Scientist: The target is a cupin type-2 domain-containing protein from Verrucomicrobiota, and the binder is a 64-residue minibinder.

Target sequence: MSSRSLLDPNASGIIHLPEAAQFSEAGIVSRTLLDEDGVRMTLFTFTAGQQLTEHATPARALVQILSGACEFSLAGKPTALRAGDFLHMPPGLPHAVLATEAFSMLLVTIRENRSAPANL

Starting design: MKVKAVKIDDGEWKDVEDLEAYEFAGFLTFRDEKNVVDVPNQIDPNKPSTWIHNGILVQIIYED

Predicted complex (target, then binder):
């Protein structure tokens, strides 16, 4: 359990996500909201032009676009997304993200409680 | 994606073998004496990546 999660996993809590969103030209910003029982919730913020290049993960992912706009590529197919859009990625789906405007998203990743050493 | 080296905050560059590292749910986690940081696991071995995780600057050199 990370002591740096913004929410206490053992108590109820409320976060106003627009206030938690902090942008940096130095790099994509991530803030862990909760990391418990195989579920990780992460707030990501991108300035325009920042990107996550194509990658895949063994975890199921749910994404809510909170503000701004991006180009989200799913298995090589780019789609313009904007605030209010929600998407699901099954485990293993290649994807990429490019901020077409400064944007923020809530990422929820879901994995069964079975970890392997990182492939580093 | 294979990580070669990581710099956490104002620390020195460390080869990945010299720090605690693991993968969970599409994130790479690195730990040194002061910090625990997570970054998305990317596949772009030709770029250093810079991230801000929970207020901590993380810089990564990838291999392959």
């Amino acid at each position: 359990m990370s002591s740096r999660s913004l929410l206490d996993p053992n108590a109820s809590g409320i976060i106003h996500l627009p206030e938690a969103a902090q942008f940096s030209e130095a790099g994509i910003v991530s803030r862990t909201l909760l990391d418990e029982d195989g579920v990780r919730m992460t707030l990501f913020t991108f300035t325009a032009g920042q990107q996550l290049t194509e990658h895949a993960t063994p975890a199921r992912a749910l994404v809510q676009i909170l503000s701004g706009a991006c180009e989200f590529s799913l298995a090589g197919k780019p789609t313009a997304l904007r605030a209010g859009d929600f998407l699901h990625m099954p485990p293993g789906l290649p994807h990429a993200v490019l901020a077409t405007e400064a944007f923020s998203m809530l990422l929820v990743t879901i994995r069964e409680n079975r970890s392997a050493p990182a492939n580093l | 994606m294979k990580v070669k080296a990581v710099k956490i905050d104002d620390g020195e560059w460390k080869d990945v073998e010299d720090l605690e590292a693991y993968e969970f749910a599409g994130f790479l986690t690195f730990r040194d004496e002061k910090n625990v940081v997570d970054v998305p696991n990317q596949i772009d071995p030709n770029k250093p990546s810079t991230w801000i995780h929970n207020g901590i600057l993380v810089q990564i050199i990838y291999e392959d």

How does this design sit on the target?

Colleague: It has no reliable placement. All the structures and binding outcomes we discuss are computed predictions, not measurements.

Scientist: Taking it as the baseline, what does E23L do in the binder's second strand?

Colleague: Predicted binding is unchanged. The replacement trades a negative charge for a hydrophobic side chain, but neither version settles on the target.

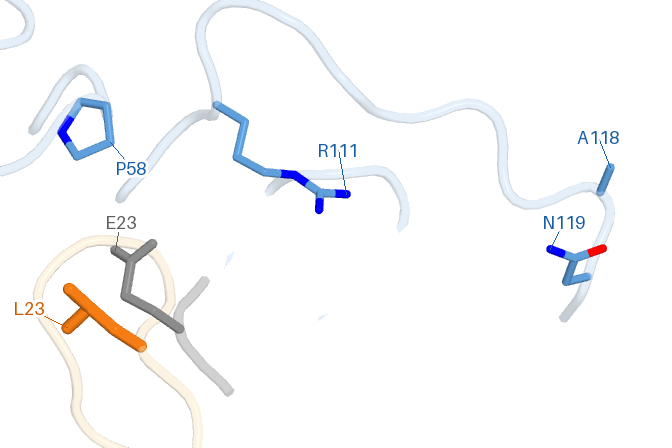
E23L, with the old side chain gray, the new one orange, and target residues P58, R111, A118 and N119 blue. In every panel, a dashed line is a polar contact in that particular model; the text goes by what most predictions agree on, which may be fewer bonds.

Scientist: And P40K, in the fourth strand?

Colleague: It ranks about the same. Lysine brings flexibility and a positive charge in place of a rigid ring, yet the placement stays uncertain.

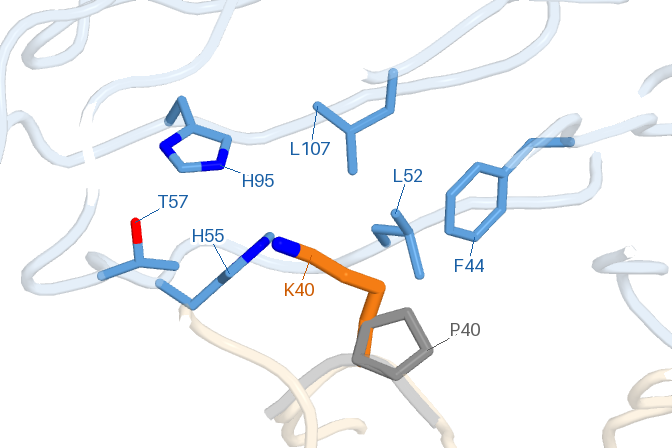
P40K with target residues F44, L52 and H55.

Scientist: What about Y22L, in the second strand?

Colleague: Predicted binding holds level. Exchanging the aromatic ring for a smaller aliphatic group leaves no dependable contacts to interpret.

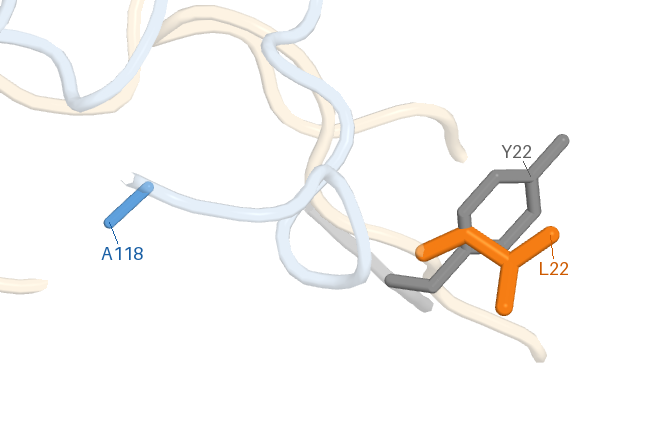
Y22L with target residue A118.

Scientist: And next door, A21L?

Colleague: This variant also ranks alongside the baseline. Extra hydrophobic bulk here does not define an interface.

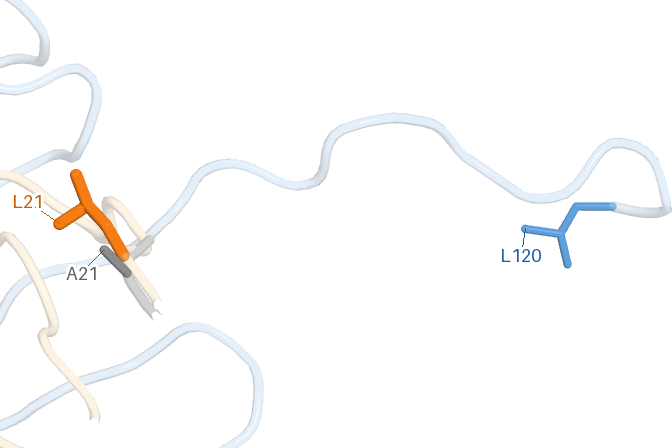
A21L with target residue L120.

Scientist: What does the loop replacement N54H do?

Colleague: Predicted binding is unchanged, although the binder now has a definite position. Its H54 hydrogen-bonds to the backbone of target R4 and T32, rests against L6 and R31, and pairs backbone to backbone with S30. These contacts don't explain the lack of a gain.

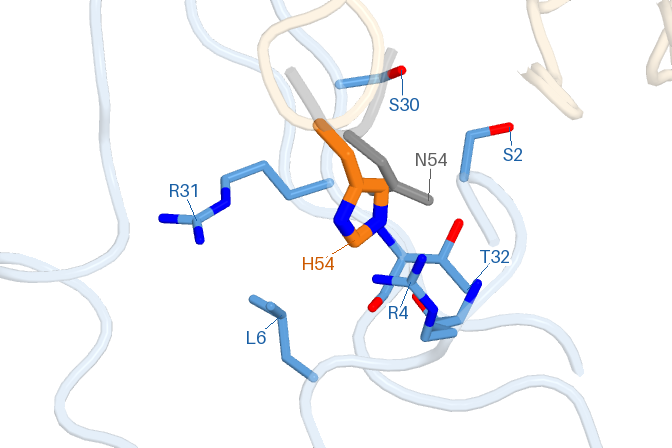
N54H with target residues R4, L6, S30, R31 and T32.

Scientist: What about F27L, D44N and I56F together?

Colleague: They rank about the same, so the starting design remains the baseline. Binder L27, in the third strand, lies against target F44. Neither N44 in a binder loop nor F56 in its sixth strand keeps a lasting contact.

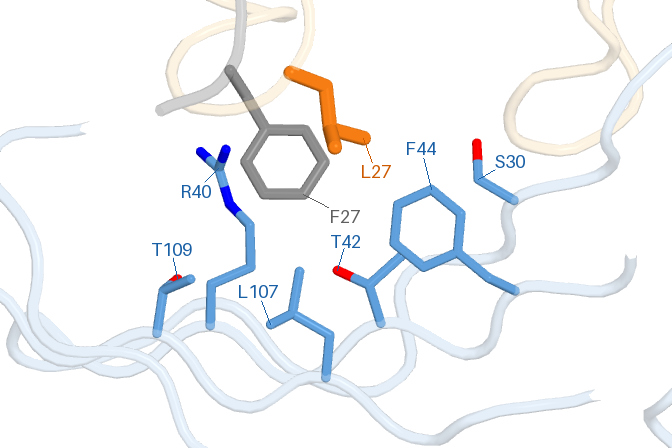
F27L with target residues R40, F44, L107 and T109.

Scientist: And Q42A, in the loop after the fourth strand?

Colleague: That is a better predicted binder and becomes the baseline. The previously unplaced design now docks with A42 against target H55. A methyl group probably fits beside that ring more easily than a long, polar glutamine.

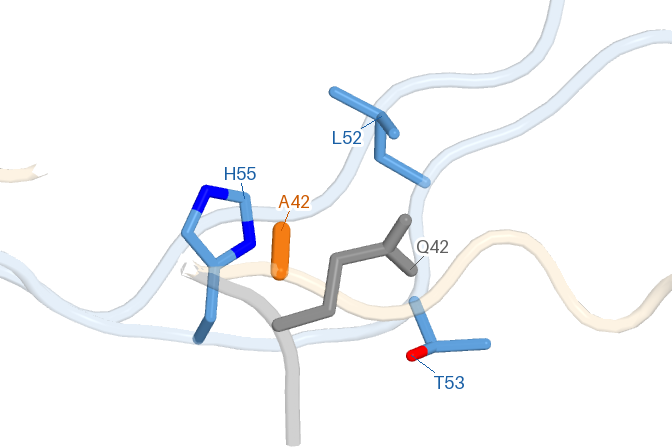
Q42A with target residues L52, T53 and H55.

Scientist: From there, what about A21F, Y22D and I52V?

Colleague: Predicted binding is reduced. Binder positions 21 and 22 lose their contacts with L120 and P117 in the target's tail, and binder V16, E23 and F24 lose tail contacts too. In the fifth strand, V52 keeps isoleucine's backbone hydrogen bonds to target I28 and S30 and its contact with V29. Releasing the tail may be the cost, but no replacement is isolated.

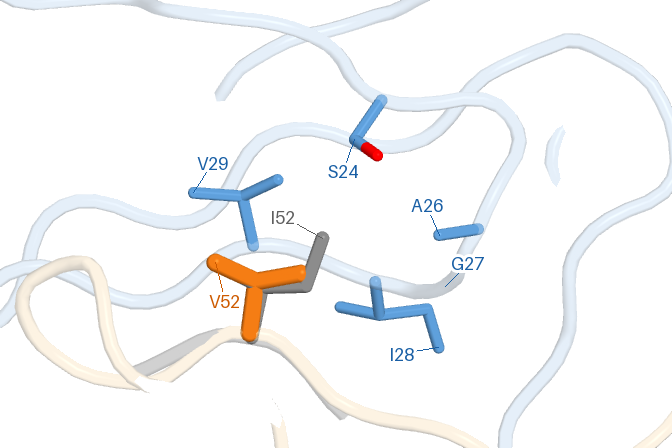
I52V with target residues I28 and V29.

Scientist: How do V36E, A42T and I43H fare?

Colleague: The variant ranks level with the baseline. In the binder's loop, T42 keeps target H55, reaches L52, and hydrogen-bonds to T53 and H55. Binder H43 retains the backbone bonds to T53 and adds side-chain contacts there. In the fourth strand, E36 loses valine's faint touch on target S3 and R4. Additional hydrogen bonds need not pay, perhaps because polar groups must shed water to form them.

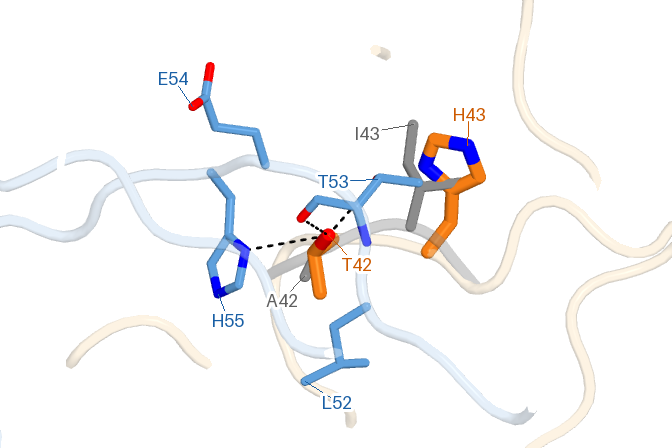
A42T and I43H with target residues L52, T53 and H55.

Scientist: What about A21H, F24W and I52V?

Colleague: Predicted binding is improved, and all three are carried forward. In the binder's second strand, F24 lies against target R111 and tail residues S115, A116 and P117, whereas W24 meets G38, R40, T109 and R111, all in strands. Binder F27 also gains target T109, and V52 preserves the old contacts. Binder positions 16, 21, 23 and 28 release the tail, so those contacts are evidently dispensable here. Tryptophan's broad ring plausibly suits the arginine-flanked sheet surface, though the credit belongs to the set.

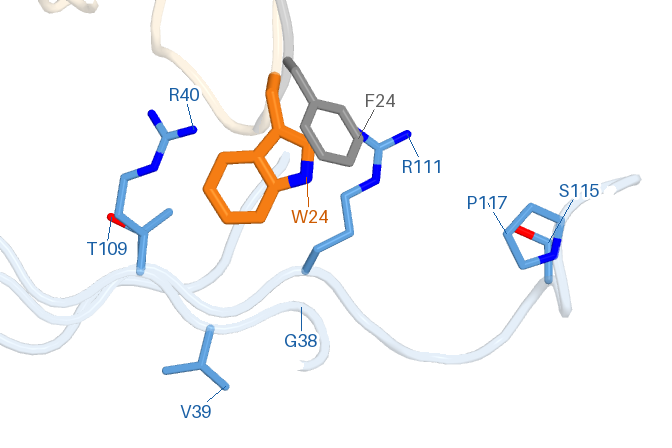
F24W with target residues G38, R40, T109 and R111.

Scientist: And A42F on that baseline?

Colleague: It is a poorer predicted binder. Phenylalanine touches target L52 and H55, just as alanine does in this baseline. Elsewhere, binder W51 gains target S30 and F44, but binder F27 loses R40, L107 and T109. I infer that the bulky ring shifts the binder, pulling F27 away from part of its patch.

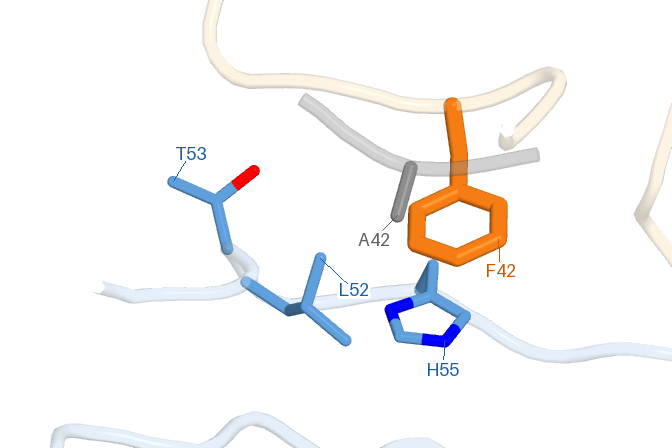
A42F with target residues L52, T53 and H55.

Scientist: What happens with F27E, V36I and V52K?

Colleague: They are predicted to destabilize the complex greatly. Binder E27 forms a salt bridge with target R40 but gives up phenylalanine's packing against R40, F44, L107 and T109. Binder K52 keeps valine's contacts, while I36 only grazes target S2 and R4, where valine rests on R4. Binder N54 gains a hydrogen bond to target T32, but binder D38 approaches the like-charged target D35. A charge on a largely hydrophobic patch is a likely cost, although the replacements aren't separated.

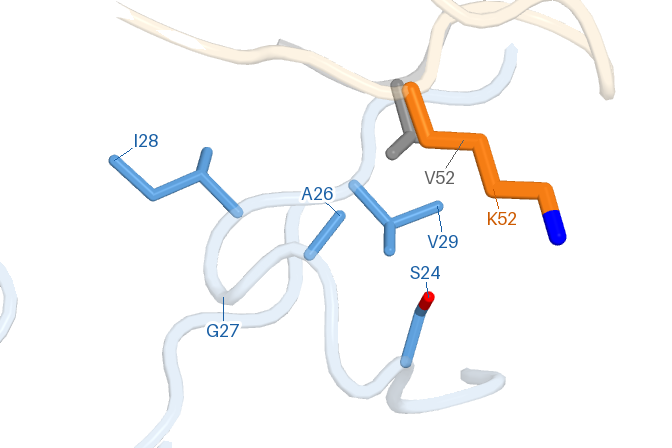
V52K with target residues I28 and V29.

Scientist: Back in the loop, what does I43A do?

Colleague: Predicted binding is unchanged, and isoleucine stays. Both residues hydrogen-bond to target T53 through their backbone, which may be why trimming the side chain is tolerated.

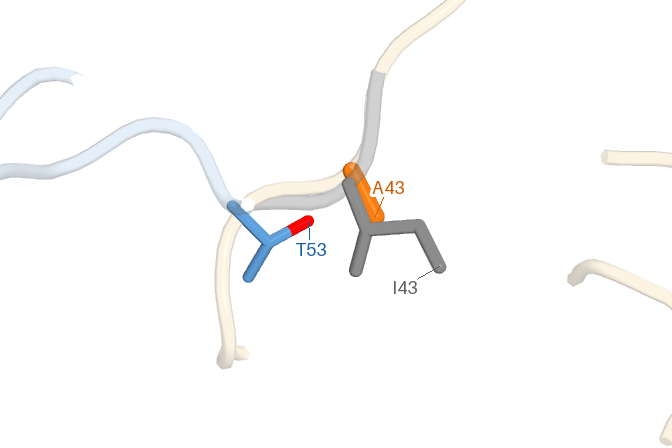
I43A with target residue T53.

Scientist: And P45S, in the same loop?

Colleague: It ranks better and becomes the baseline. Serine touches target Q51 more lightly than proline does, but neighbouring binder N46 gains a hydrogen bond to the backbone of target A26. Removing proline's constraint may let the loop reach that partner.

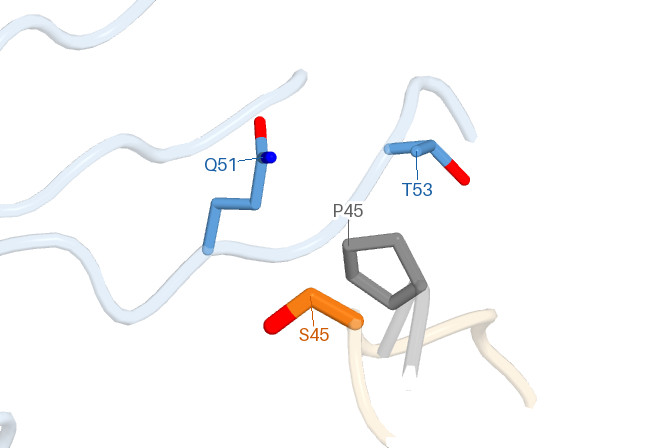
P45S with target residues Q51 and T53.

Scientist: What about I43L?

Colleague: This is expected to be a stronger binder, and leucine is kept. The backbone hydrogen bonds to target T53 are the same before and after, so the contacts don't explain the gain. Leucine branches farther from the backbone and might suit the loop's shape, but alanine also lacks that early branch and brings no improvement.

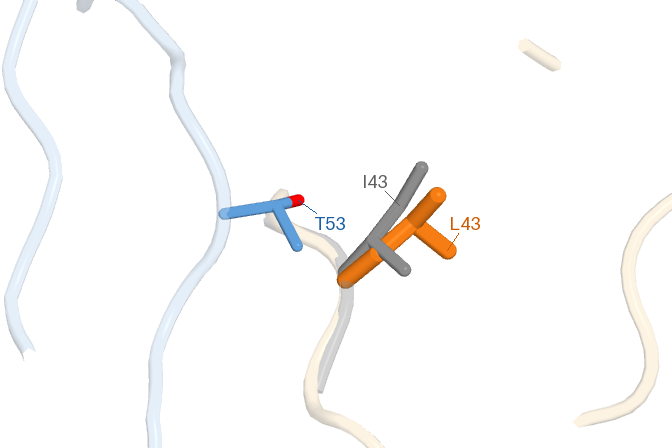
I43L with target residue T53.

Scientist: How do A42Q, L43I and S45P fare together?

Colleague: Predicted binding is sharply reduced. With the starting loop restored, binder Q42 hydrogen-bonds to target T53 instead of resting on H55. Binder I43 loses its backbone bonds to T53 and lies against E54 and H55. Binder positions 45 and 46 let go of target Q51 and A26, although P40 gains target L52. The loop seems to slip out of alignment, suggesting that its side chains help position its backbone.

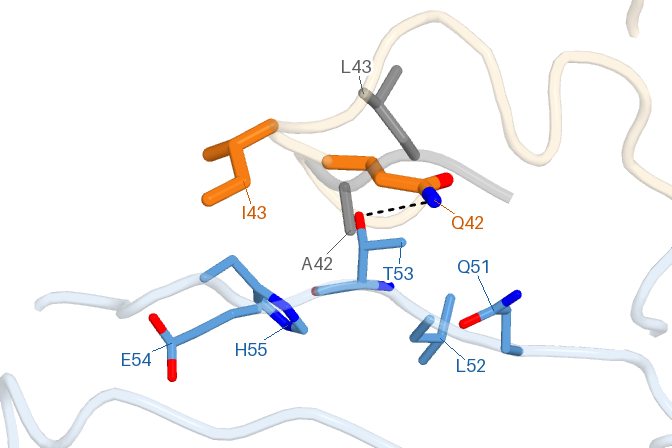
L43I and A42Q, with the old binder laid onto the new pose, and target residues T53, E54 and H55.

Scientist: And Y22L, V36Y and V52P?

Colleague: The variant ranks far worse and can no longer be placed reliably. In the baseline, binder Y22 and V36 have no lasting contacts, while V52 pairs with target I28 and S30 and touches V29. Proline lacks the amide hydrogen that this strand pairing needs, making it the likeliest cause, though the other replacements may contribute.

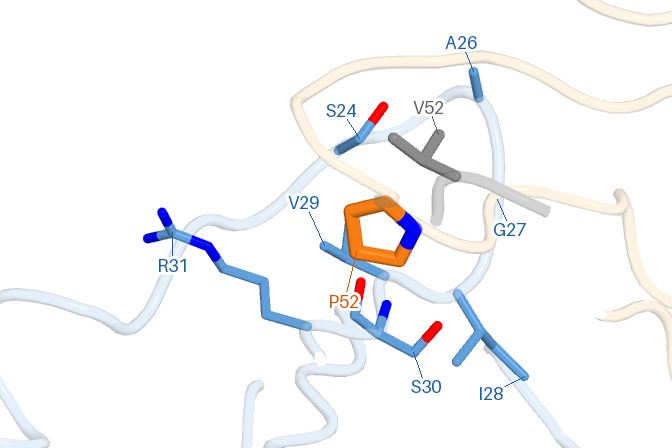
V52P, with the variant laid onto the earlier design's pose, and target residues I28, V29 and S30.

Scientist: What about the loop replacements A25T, N41S and S45L?

Colleague: That is a much poorer predicted binder, with no settled position. In the baseline, binder A25 brushes target T57, P58, A59 and T109, binder N41 grazes H55, and S45 now rests against Q51. Larger side chains at 25 and 45 might crowd the interface, but the individual effects are unknown.

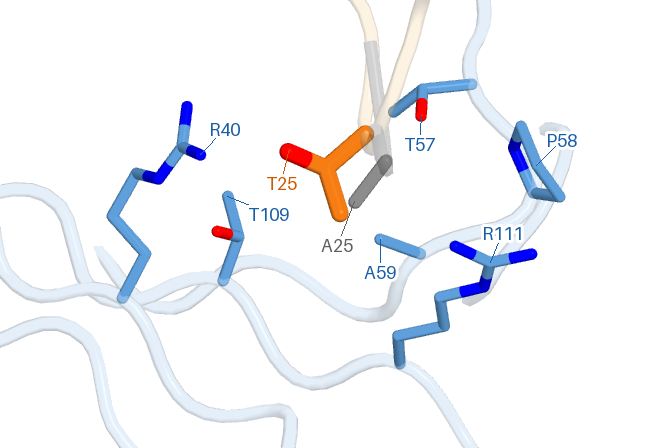
A25T with target residues T57, P58, A59 and T109.

Scientist: Which design is best overall?

Colleague: The one carrying A21H, F24W, Q42A, I43L, P45S and I52V. It ranks far better than the start, and its interface is predicted with confidence.

Final design: MKVKAVKIDDGEWKDVEDLEHYEWAGFLTFRDEKNVVDVPNALDSNKPSTWVHNGILVQIIYED

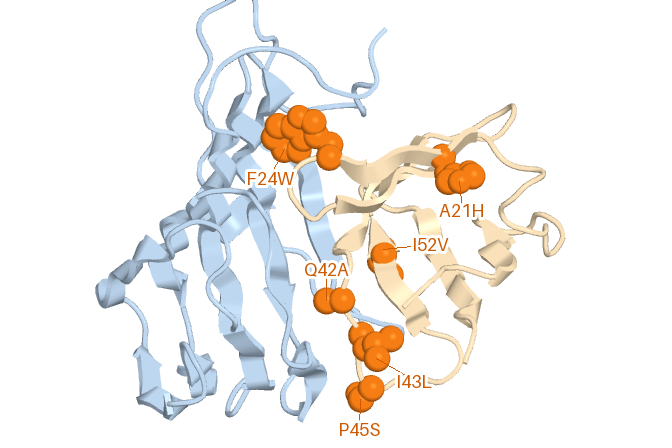
The whole final complex, with the target pale blue, the binder pale orange, and side chains that differ from the start as orange spheres.

Scientist: So what does this target want from a binder?

Colleague: The predictions favor aromatic side chains on the target's sheet: binder W24 against G38, R40, T109 and R111, and binder F27 against R40, F44, L107 and T109. Around them, binder D38 forms a salt bridge with target R40, P40 meets target F44, and W51 covers target I28 and L52.

They also favor backbone pairing at two sites. Binder V52 and N54 pair with target I28 and S30, supported by hydrogen bonds from binder H53 to S30 and from N54 to target R4 and T32. Binder L43 pairs with target T53, in a loop that does best with small alanine at 42, leucine at 43 and serine at 45, while N46 reaches target A26.

The predictions argue against phenylalanine or glutamine at binder position 42 and proline at 45. Less certainly, because these come in combinations, they discourage a charge at 27, proline at 52 and extra bulk at 25 or 45.